# Designing an antibody against a LuxR-type helix-turn-helix protein

The target is an HTH LuxR-type domain-containing protein from Anaerolineaceae, possibly just one domain of it: MTQSCLQTTHRNSTLSPAKKTTLTRRQYQCLQLTAAGLTANAIAHRLEISERMVRAHLRDARLRLDARSTAEAVYLALKQNLLE

The starting binder is an antibody Fv: VH: DVQLQESGPSLVKPSQTLSLTCSVTGDSISSNAWSWIRKFPGNRLEYMGYVDQFDWTLYNPSLKSRISITRDTSKNQYYLDLNSVTTEDTATYYCANRGFAYWGQGTLVTVSA VL: DIVLTQSPATLSVTPGNSVSLSCRASQSVSPYLHWYQQKSHESPRLLIKFVDERLSGIPSRFSGSGSGTDFTLSINSVETEDFGMYFCQQKIGGQRTFGGGTKLEIK

The two are predicted to dock like this:
């Protein structure tokens, strides 16, 4: 999945799903640090934002990925080559 | 097409710093994550670490005190510095992108007196 | 951490026959298990990600299966171009580990 998207960098077919397929910078940062095992509080300190903002970014990432949990959001993001 | 190419010395003396460059063409390094991997004699592969689009790094714990991965987006290059090398660091070094879809050709670095 | 043990170390096969390559993890890594091929004088090539998802352009004779700690790469009707090294890799959390590899060679 990941390599296929990268290897077809020019348009084969222009049709893409009507779903959100990218994360914002803050959504990516919060999800990536969650995948690395950091708590929301630790992420807040690392990114120099409030814990409330971290939770909001994670919620928005879940919605964008259509995930029911943060753990599922990490899984789906990895499947879509949106995380490391 | 995305292409990666390693460059640097092929011979390094023990205790020195091994420094390699990965030059990337066909894509900007500012929007992705970039890794170093090495292959020892005997075909064992070891993941070394990455630097991402935000200059965050992840290093293999076995290398943590010796490794540094950095990038220069203006040159579209990223770098490996491995300090205090020994003969056990003799390997073929590869650069690769996120997802490991694109790899460089590899460069053999020999550490010997 | 996580150790990936591949077996056998070397597998000799006559083209046209089918083979299975084993990767065993010291703890559960499902579904974060991936397979690479490396031919002589080439860089590794990702074949299968997430246990069983074949990348675009990879022949259908390659397939992956398994769960938990036991994973298999199967090659139906091996072709001469398939000879080389095969590695499994886990990417759970922030960790990344390769198995020791299986050399697939002509019998």
């Amino acid at each position: 999945m990941t390599q296929s998207c990268l290897q077809t960098t020019h348009r084969n077919s222009t049709l893409s799903p009507a779903k959100k397929t990218t994360l914002t910078r803050r959504q990516y940062q919060c999800l990536q640090l969650t995948a690395a095992g950091l708590t929301a509080n630790a992420i807040a300190h690392r990114l120099e934002i409030s814990e409330r903002m971290v939770r909001a970014h994670l919620r928005d990432a879940r919605l964008r990925l259509d995930a029911r949990s943060t753990a599922e959001a990490v899984y789906l993001a990895l499947k879509q080559n949106l995380l490391e | 097409d995305v292409q990666l190419q390693e460059s640097g010395p092929s011979l390094v003396k023990p205790s020195q710093t091994l420094s390699l460059t990965c030059s990337v063409t066909g894509d900007s390094i500012s929007s992705n994550a970039w890794s170093w991997i090495r292959k020892f004699p005997g075909n064992r592969l070891e993941y070394m670490g990455y630097v991402d689009q935000f200059d965050w790094t992840l290093y293999n714990p076995s290398l943590k005190s010796r490794i540094s991965i950095t990038r220069d987006t203006s040159k579209n290059q990223y770098y490996l510095d491995l300090n205090s090398v020994t003969t056990e660091d003799t390997a073929t070094y590869y650069c690769a992108n996120r997802g490991f879809a694109y790899w460089g050709q590899g460069t053999l670095v020999t550490v010997s007196a | 951490d996580i150790v990936l043990t591949q077996s056998p170390a070397t597998l000799s096969v006559t083209p046209g026959n089918s083979v299975s390559l084993s990767c065993r993890a010291s703890q559960s890594v499902s579904p974060y298990l991936h397979w690479y091929q490396q031919k002589s004088h080439e860089s590794p090539r990702l074949l299968i990600k997430f246990v069983d998802e074949r990348l675009s352009g990879i022949p259908s004779r390659f397939s992956g299966s398994g769960s938990g700690t036991d994973f298999t790469l199967s090659i139906n009707s091996v072709e001469t171009e398939d000879f080389g090294m095969y590695f499994c890799q886990q990417k759970i959390g922030g960790q990344r580990t390769f198995g020791g590899g299986t050399k697939l060679e002509i019998k």

The site comprises a helical face from Arg25 to Ala36, plus Gly37 and Arg46, a second face from Ala71 to Lys79, and the tail from Asn81 to Glu84. Target residues are unprefixed; H: and L: mark the binder's heavy and light chains, each numbered sequentially. All structures and outcomes are computed, with no experimental confirmation.

Trial 1. Q: What do H:Trp56→Met and H:Phe100→Arg do? The tryptophan rests against Gln29, Gln32 and Leu33; the phenylalanine has no steady contact. A: Predicted affinity increases greatly, making this the incumbent, the design that later mutations build on. The methionine adds Tyr28 to those contacts, and the arginine forms a salt bridge with Glu84. Flexible packing and charge pairing may both contribute.

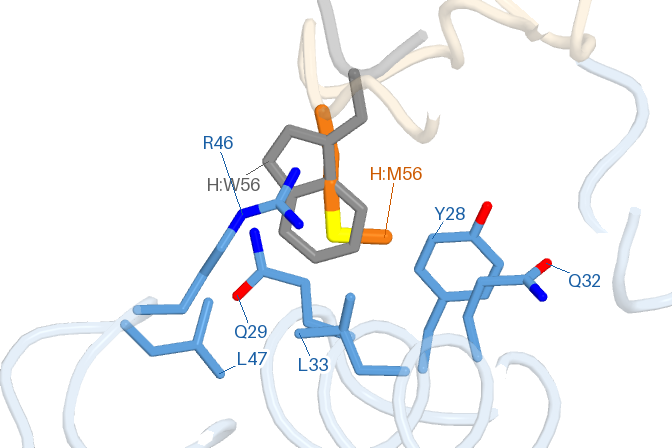
H:Trp56→Met near Tyr28, Gln29, Gln32 and Leu33, with the old side chain gray, the new orange and target residues blue. Dashes in these pictures mark polar contacts in a single prediction; the text counts only contacts that most of the models share.

Trial 2. Q: What about H:Ser28→Arg, H:Ile29→Phe, H:Tyr50→Phe and H:Arg100→Lys? The first two positions lack steady contacts, H:Tyr50 meets Gln32 and Glu84, and H:Arg100 pairs with Glu84. A: This ranks higher and becomes the incumbent. The replacements keep their partners, and H:Arg98 now leans on Glu84, but the contacts single out no mutation.

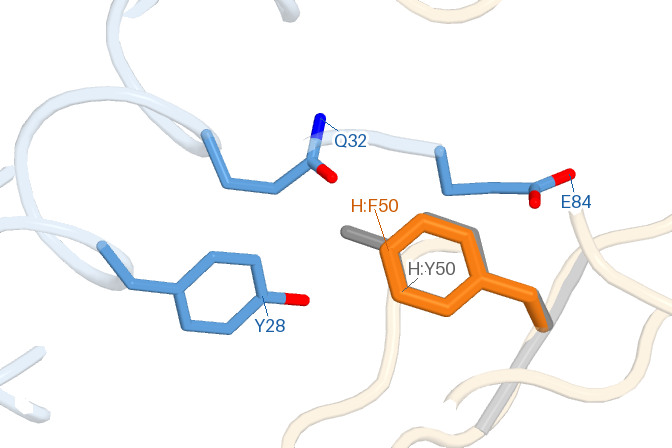
H:Tyr50→Phe beside Tyr28, Gln32 and Glu84.

Trial 3. Q: What if H:Arg28→Ser, H:Phe29→Ile and H:Phe50→Tyr accompany L:Glu53→Asp? Of these, H:Phe50 contacts Gln32 and Glu84, and L:Glu53 pairs with Lys79. A: The predicted effect is negative. Those contacts survive, but H:Arg98 loses a hydrogen bond to Tyr28, a possible cost.

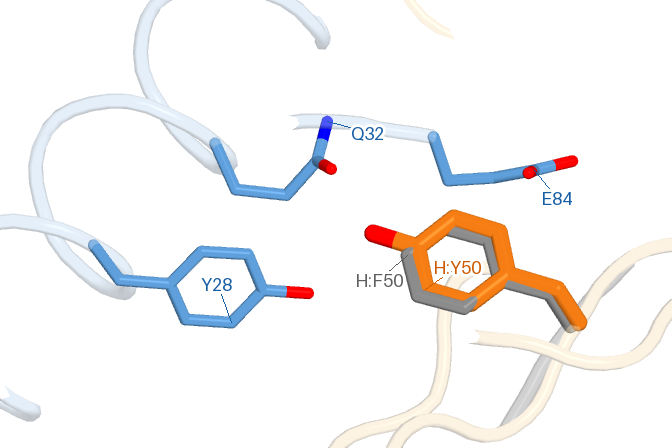
H:Phe50→Tyr beside Tyr28, Gln32 and Glu84.

Trial 4. Q: How do H:Thr57→Arg, H:Lys100→Arg, L:Lys49→Gln and L:Arg96→His fare? H:Thr57's backbone hydrogen-bonds to Arg46, L:Lys49 grazes Lys79, and the other two form salt bridges with Glu84. A: Predicted affinity is essentially unchanged, so the incumbent stays. The histidine merely rests against Glu84, but H:Arg100 retains a salt bridge, which may suffice. The backbone bond to Arg46 persists.

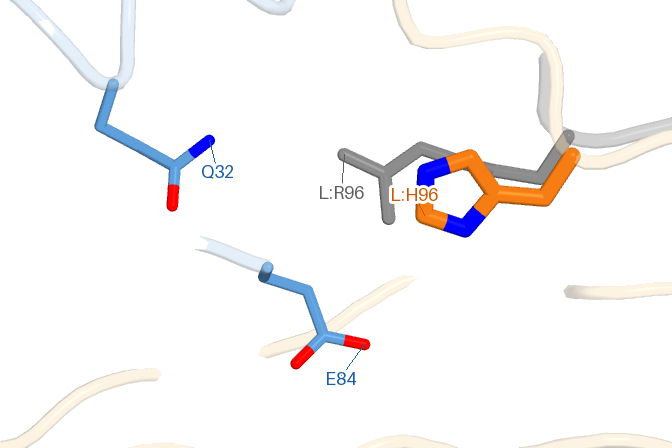
L:Arg96→His with Gln32 and Glu84.

Trial 5. Q: What follows from H:Phe50→Glu and H:Gly99→Glu? The ring lies against Gln32 and Glu84, while the glycine brushes Asn81. A: The design ranks far lower, with no reliable placement on the target. Two new acids near Glu84 plausibly repel it.

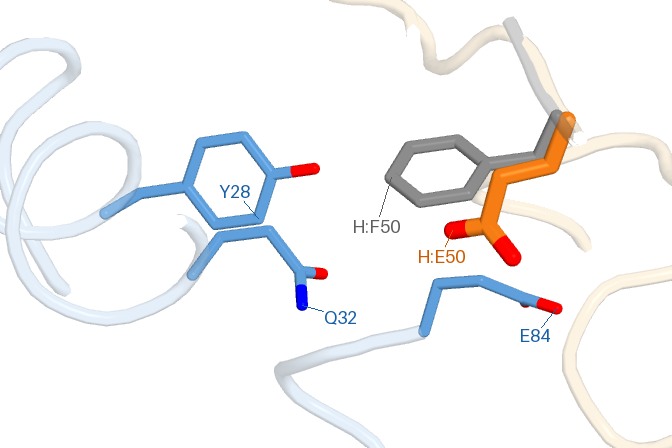
H:Phe50→Glu laid onto the earlier design's pose, with Tyr28, Gln32 and Glu84.

Trial 6. Q: And H:Asp52→Asn with L:Tyr32→Glu? The aspartate hydrogen-bonds to Tyr28; L:Tyr32 covers Tyr75 and Leu78. A: Predicted affinity decreases sharply. The asparagine keeps the hydrogen bond, but the glutamate hardly reaches Leu78. Trading a ring for a charge at this hydrophobic patch seems the likelier cause.

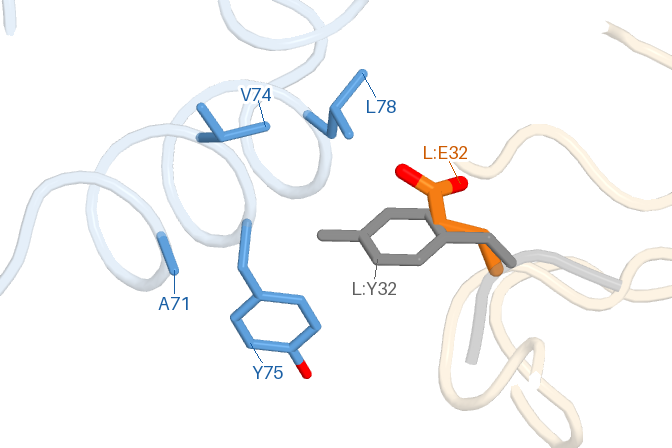
L:Tyr32→Glu facing Ala71, Val74, Tyr75 and Leu78.

Trial 7. Q: What do H:Ser35→Arg and H:Leu58→Phe bring? The serine skims Glu84; the leucine nestles against Gln32, Leu33 and Ala36. A: The predicted effect is strongly negative. H:Arg35 and H:Arg98 gain salt bridges to Glu84 while H:Lys100 loses its own, suggesting competition. The phenylalanine keeps only Ala36, perhaps fitting poorly.

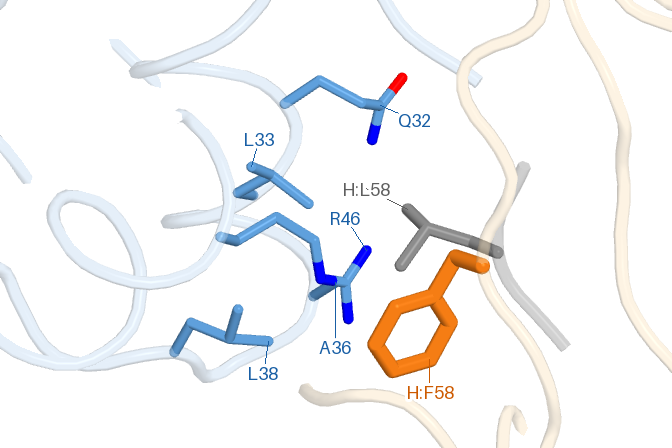
H:Leu58→Phe near Gln32, Leu33 and Ala36.

Trial 8. Q: What about H:Asp52→Asn, H:Phe54→Tyr, H:Leu58→Pro and L:Phe50→Asp? The heavy-chain residues line the Arg25–Ala36 face, while L:Phe50 covers Tyr75, Leu78 and Lys79. A: This ranks far lower, and its binding geometry is uncertain. Proline may distort the backbone and aspartate may forfeit hydrophobic packing, though neither is tested alone.

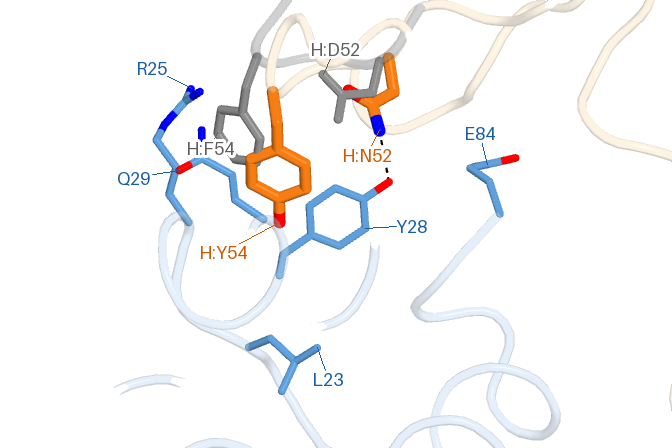
H:Phe54→Tyr and H:Asp52→Asn near Arg25, Tyr28 and Gln29.

Trial 9. Q: How do H:Phe54→Trp, H:Leu58→Tyr, L:Pro31→Lys and L:Lys91→Gln compare? H:Phe54 contacts Arg25 and Tyr28; H:Leu58 meets Gln32, Leu33 and Ala36; L:Pro31 touches Tyr75; L:Lys91 grazes Glu84. A: Predicted affinity decreases. H:Trp54 and L:Lys31 keep their partners, but H:Tyr58 has no steady contact, which may explain the decline.

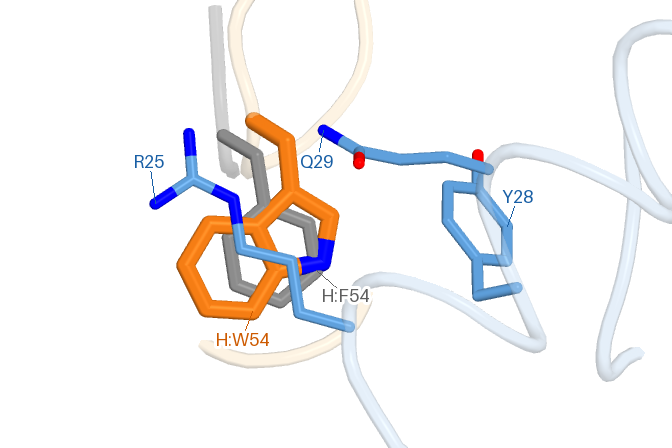
H:Phe54→Trp beside Arg25, Tyr28 and Gln29.

Trial 10. Q: What happens with H:Ser35→Arg, H:Gly99→Trp, L:Glu53→Asp and L:Gly94→Thr? The originals respectively skim Glu84, brush Asn81, pair with Lys79 and share a backbone hydrogen bond with Ala36. A: The variant ranks lower. The arginine pairs with Glu84 and the tryptophan presses on Asn81, but hydrogen bonds to Tyr28, Ala36, Leu82 and Glu84 disappear, possibly outweighing those gains.

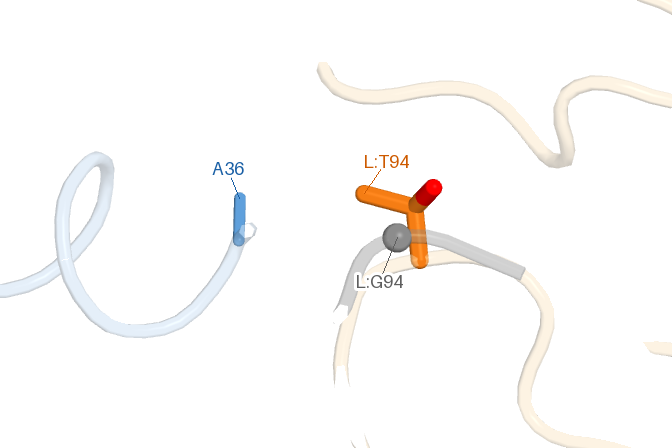
L:Gly94→Thr next to Ala36.

Trial 11. Q: What do H:Phe29→Val, H:Phe54→Tyr, L:Ile92→Lys and L:Gly93→Asn do? H:Phe54 contacts Arg25 and Tyr28, L:Gly93 skims Ala35 through Gly37, and the others lack steady contacts. A: The predicted effect is positive, giving a new incumbent. The tyrosine keeps both partners, H:Gln53 meets Tyr28, and L:Gly94's backbone bond shifts to Ala35. A hydroxyl may suit Arg25's polar surroundings, but its contribution is not isolated.

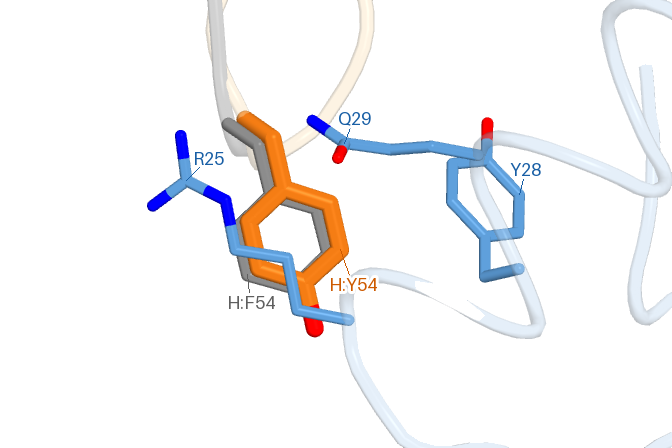
H:Phe54→Tyr beside Arg25, Tyr28 and Gln29.

Trial 12. Q: What about H:Leu58→Tyr, H:Arg98→Leu, L:Pro31→Tyr and L:Gly94→Ser? H:Leu58 contacts Leu33 and Ala36, H:Arg98 lies along Asn81 through Leu83, L:Pro31 touches Tyr75, and L:Gly94 hydrogen-bonds to Ala35. A: Predicted affinity decreases steeply. Both tyrosines make contact, but H:Leu98 only brushes Glu84 and the serine lacks the backbone bond. Releasing the tail probably contributes.

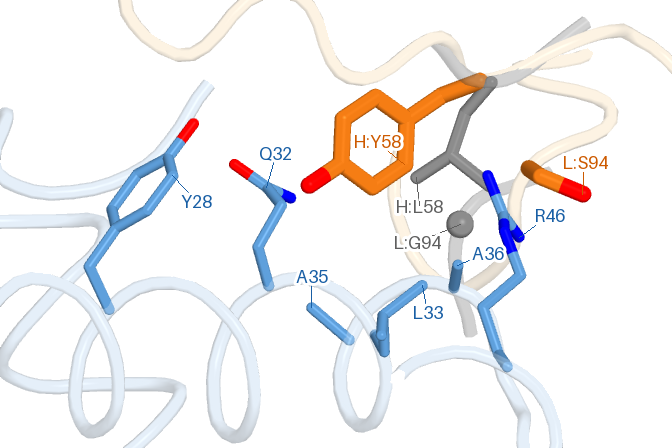
H:Leu58→Tyr and L:Gly94→Ser near Gln32, Leu33, Ala35 and Ala36.

Trial 13. Q: How do H:Tyr54→Phe and H:Leu58→His fare? The tyrosine meets Arg25 and Tyr28, the leucine Leu33 and Ala36. A: The pair ranks lower. The phenylalanine keeps both contacts, whereas the histidine loses Leu33. Either the missing hydroxyl or poorer hydrophobic packing could be responsible.

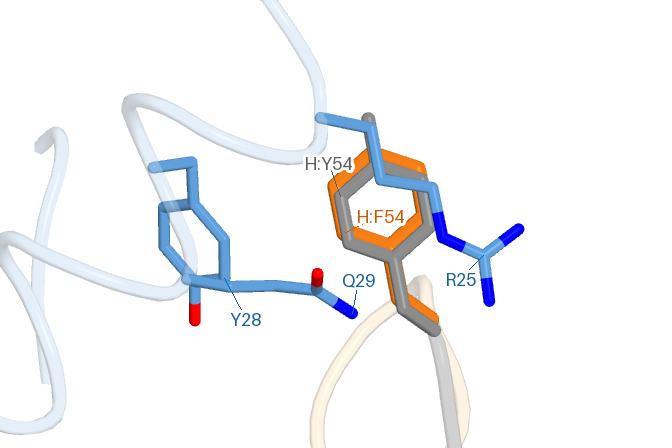
H:Tyr54→Phe beside Arg25, Tyr28 and Gln29.

Trial 14. Q: What if H:Tyr54→Phe comes with H:Phe50→Tyr instead? The first ring contacts Arg25 and Tyr28, the second Gln32 and Glu84. A: The predicted effect is negative. Hydroxyl placement appears to matter, although the unchanged contacts do not explain why.

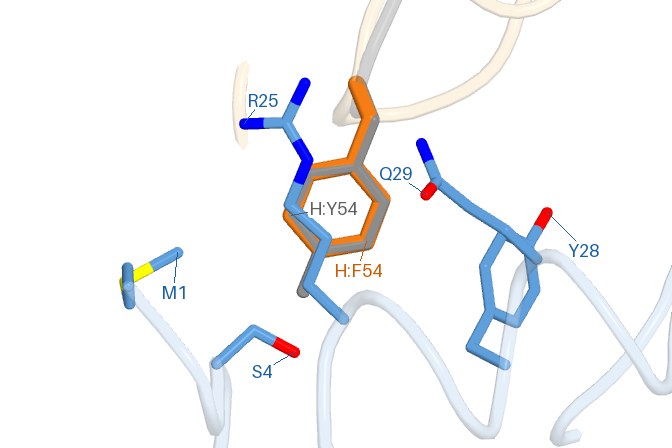
H:Tyr54→Phe with Met1, Ser4, Arg25, Tyr28 and Gln29.

Trial 15. Q: What follows from H:Met56→Phe and L:Tyr32→Val? The methionine spans Tyr28, Gln29, Gln32 and Leu33; the tyrosine covers Tyr75 and Leu78. A: Predicted affinity decreases. The phenylalanine meets only Leu33 and Arg46, and the valine only Leu78. One seems too rigid, the other too short.

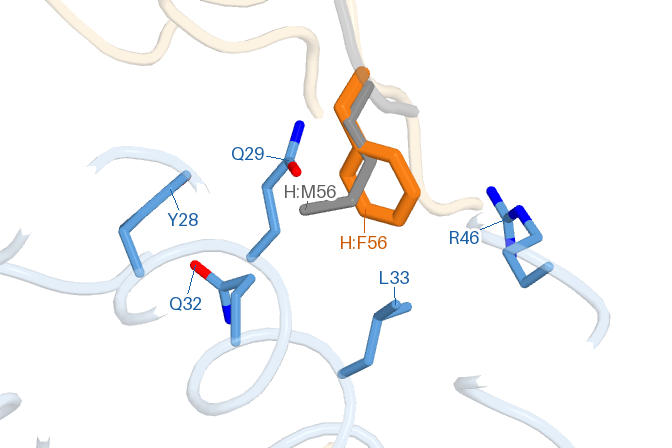
H:Met56→Phe near Tyr28, Gln29, Gln32, Leu33 and Arg46.

Trial 16. Q: What do H:Ser35→Asp, H:Phe50→Gln, H:Gly99→Tyr and L:Tyr32→Met bring? The originals respectively skim Glu84, contact Gln32 and Glu84, brush Asn81, and cover Tyr75 and Leu78. A: The design ranks far lower. The methionine preserves both contacts and the new tyrosine hydrogen-bonds to Asn81's backbone. Likelier culprits are the aspartate's negative charge beside Glu84 and the glutamine's faint packing.

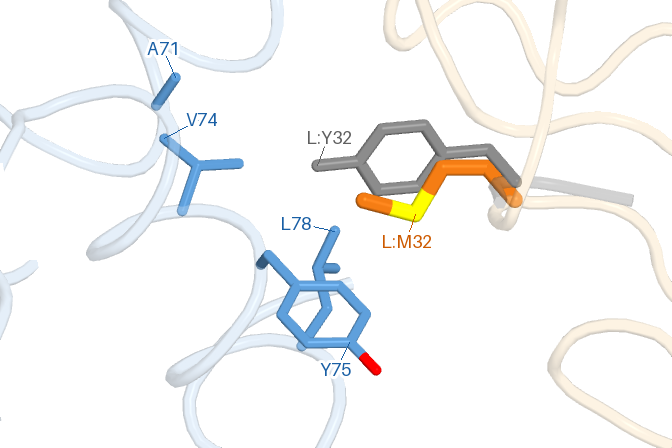
L:Tyr32→Met facing Ala71, Val74, Tyr75 and Leu78.

The best design comes from trial 11 and ranks far higher than the start, with a confidently predicted interface. Its net mutations are H:Ser28→Arg, H:Ile29→Val, H:Tyr50→Phe, H:Phe54→Tyr, H:Trp56→Met, H:Phe100→Lys, L:Ile92→Lys and L:Gly93→Asn.

Its sequence is: VH: DVQLQESGPSLVKPSQTLSLTCSVTGDRVSSNAWSWIRKFPGNRLEYMGFVDQYDMTLYNPSLKSRISITRDTSKNQYYLDLNSVTTEDTATYYCANRGKAYWGQGTLVTVSA VL: DIVLTQSPATLSVTPGNSVSLSCRASQSVSPYLHWYQQKSHESPRLLIKFVDERLSGIPSRFSGSGSGTDFTLSINSVETEDFGMYFCQQKKNGQRTFGGGTKLEIK

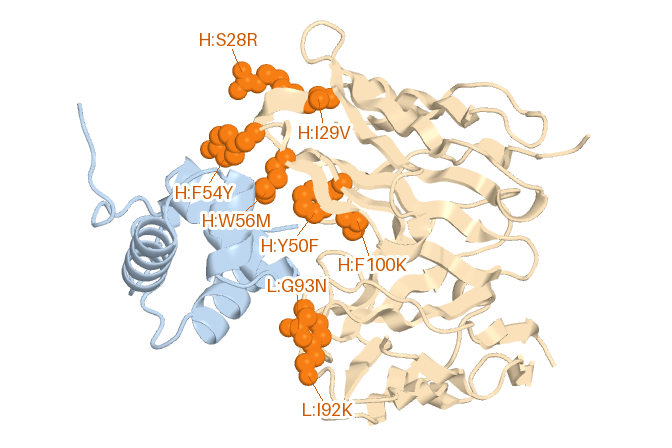
The final complex, target pale blue and binder pale orange, with side chains that differ from the start as orange spheres.

Because mutations always come in groups here, the preferences of individual positions are inferences. Along the Arg25–Ala36 face, the predictions favor aromatic H:Phe50 and H:Tyr54, flexible H:Met56 and aliphatic H:Leu58, with hydrogen bonds from H:Asp52 and the backbone of L:Gly94. At Tyr75 and Leu78 they favor the rings of L:Tyr32 and L:Phe50, with acidic L:Glu53 facing Lys79.

At the tail, they favor the long side chain of H:Arg98, a hydrogen bond from H:Tyr47, and lysine or arginine at H:100 to pair with Glu84. They disfavor designs that put acids near Glu84, add arginine at H:35, place rings at H:58 or enlarge L:Gly94.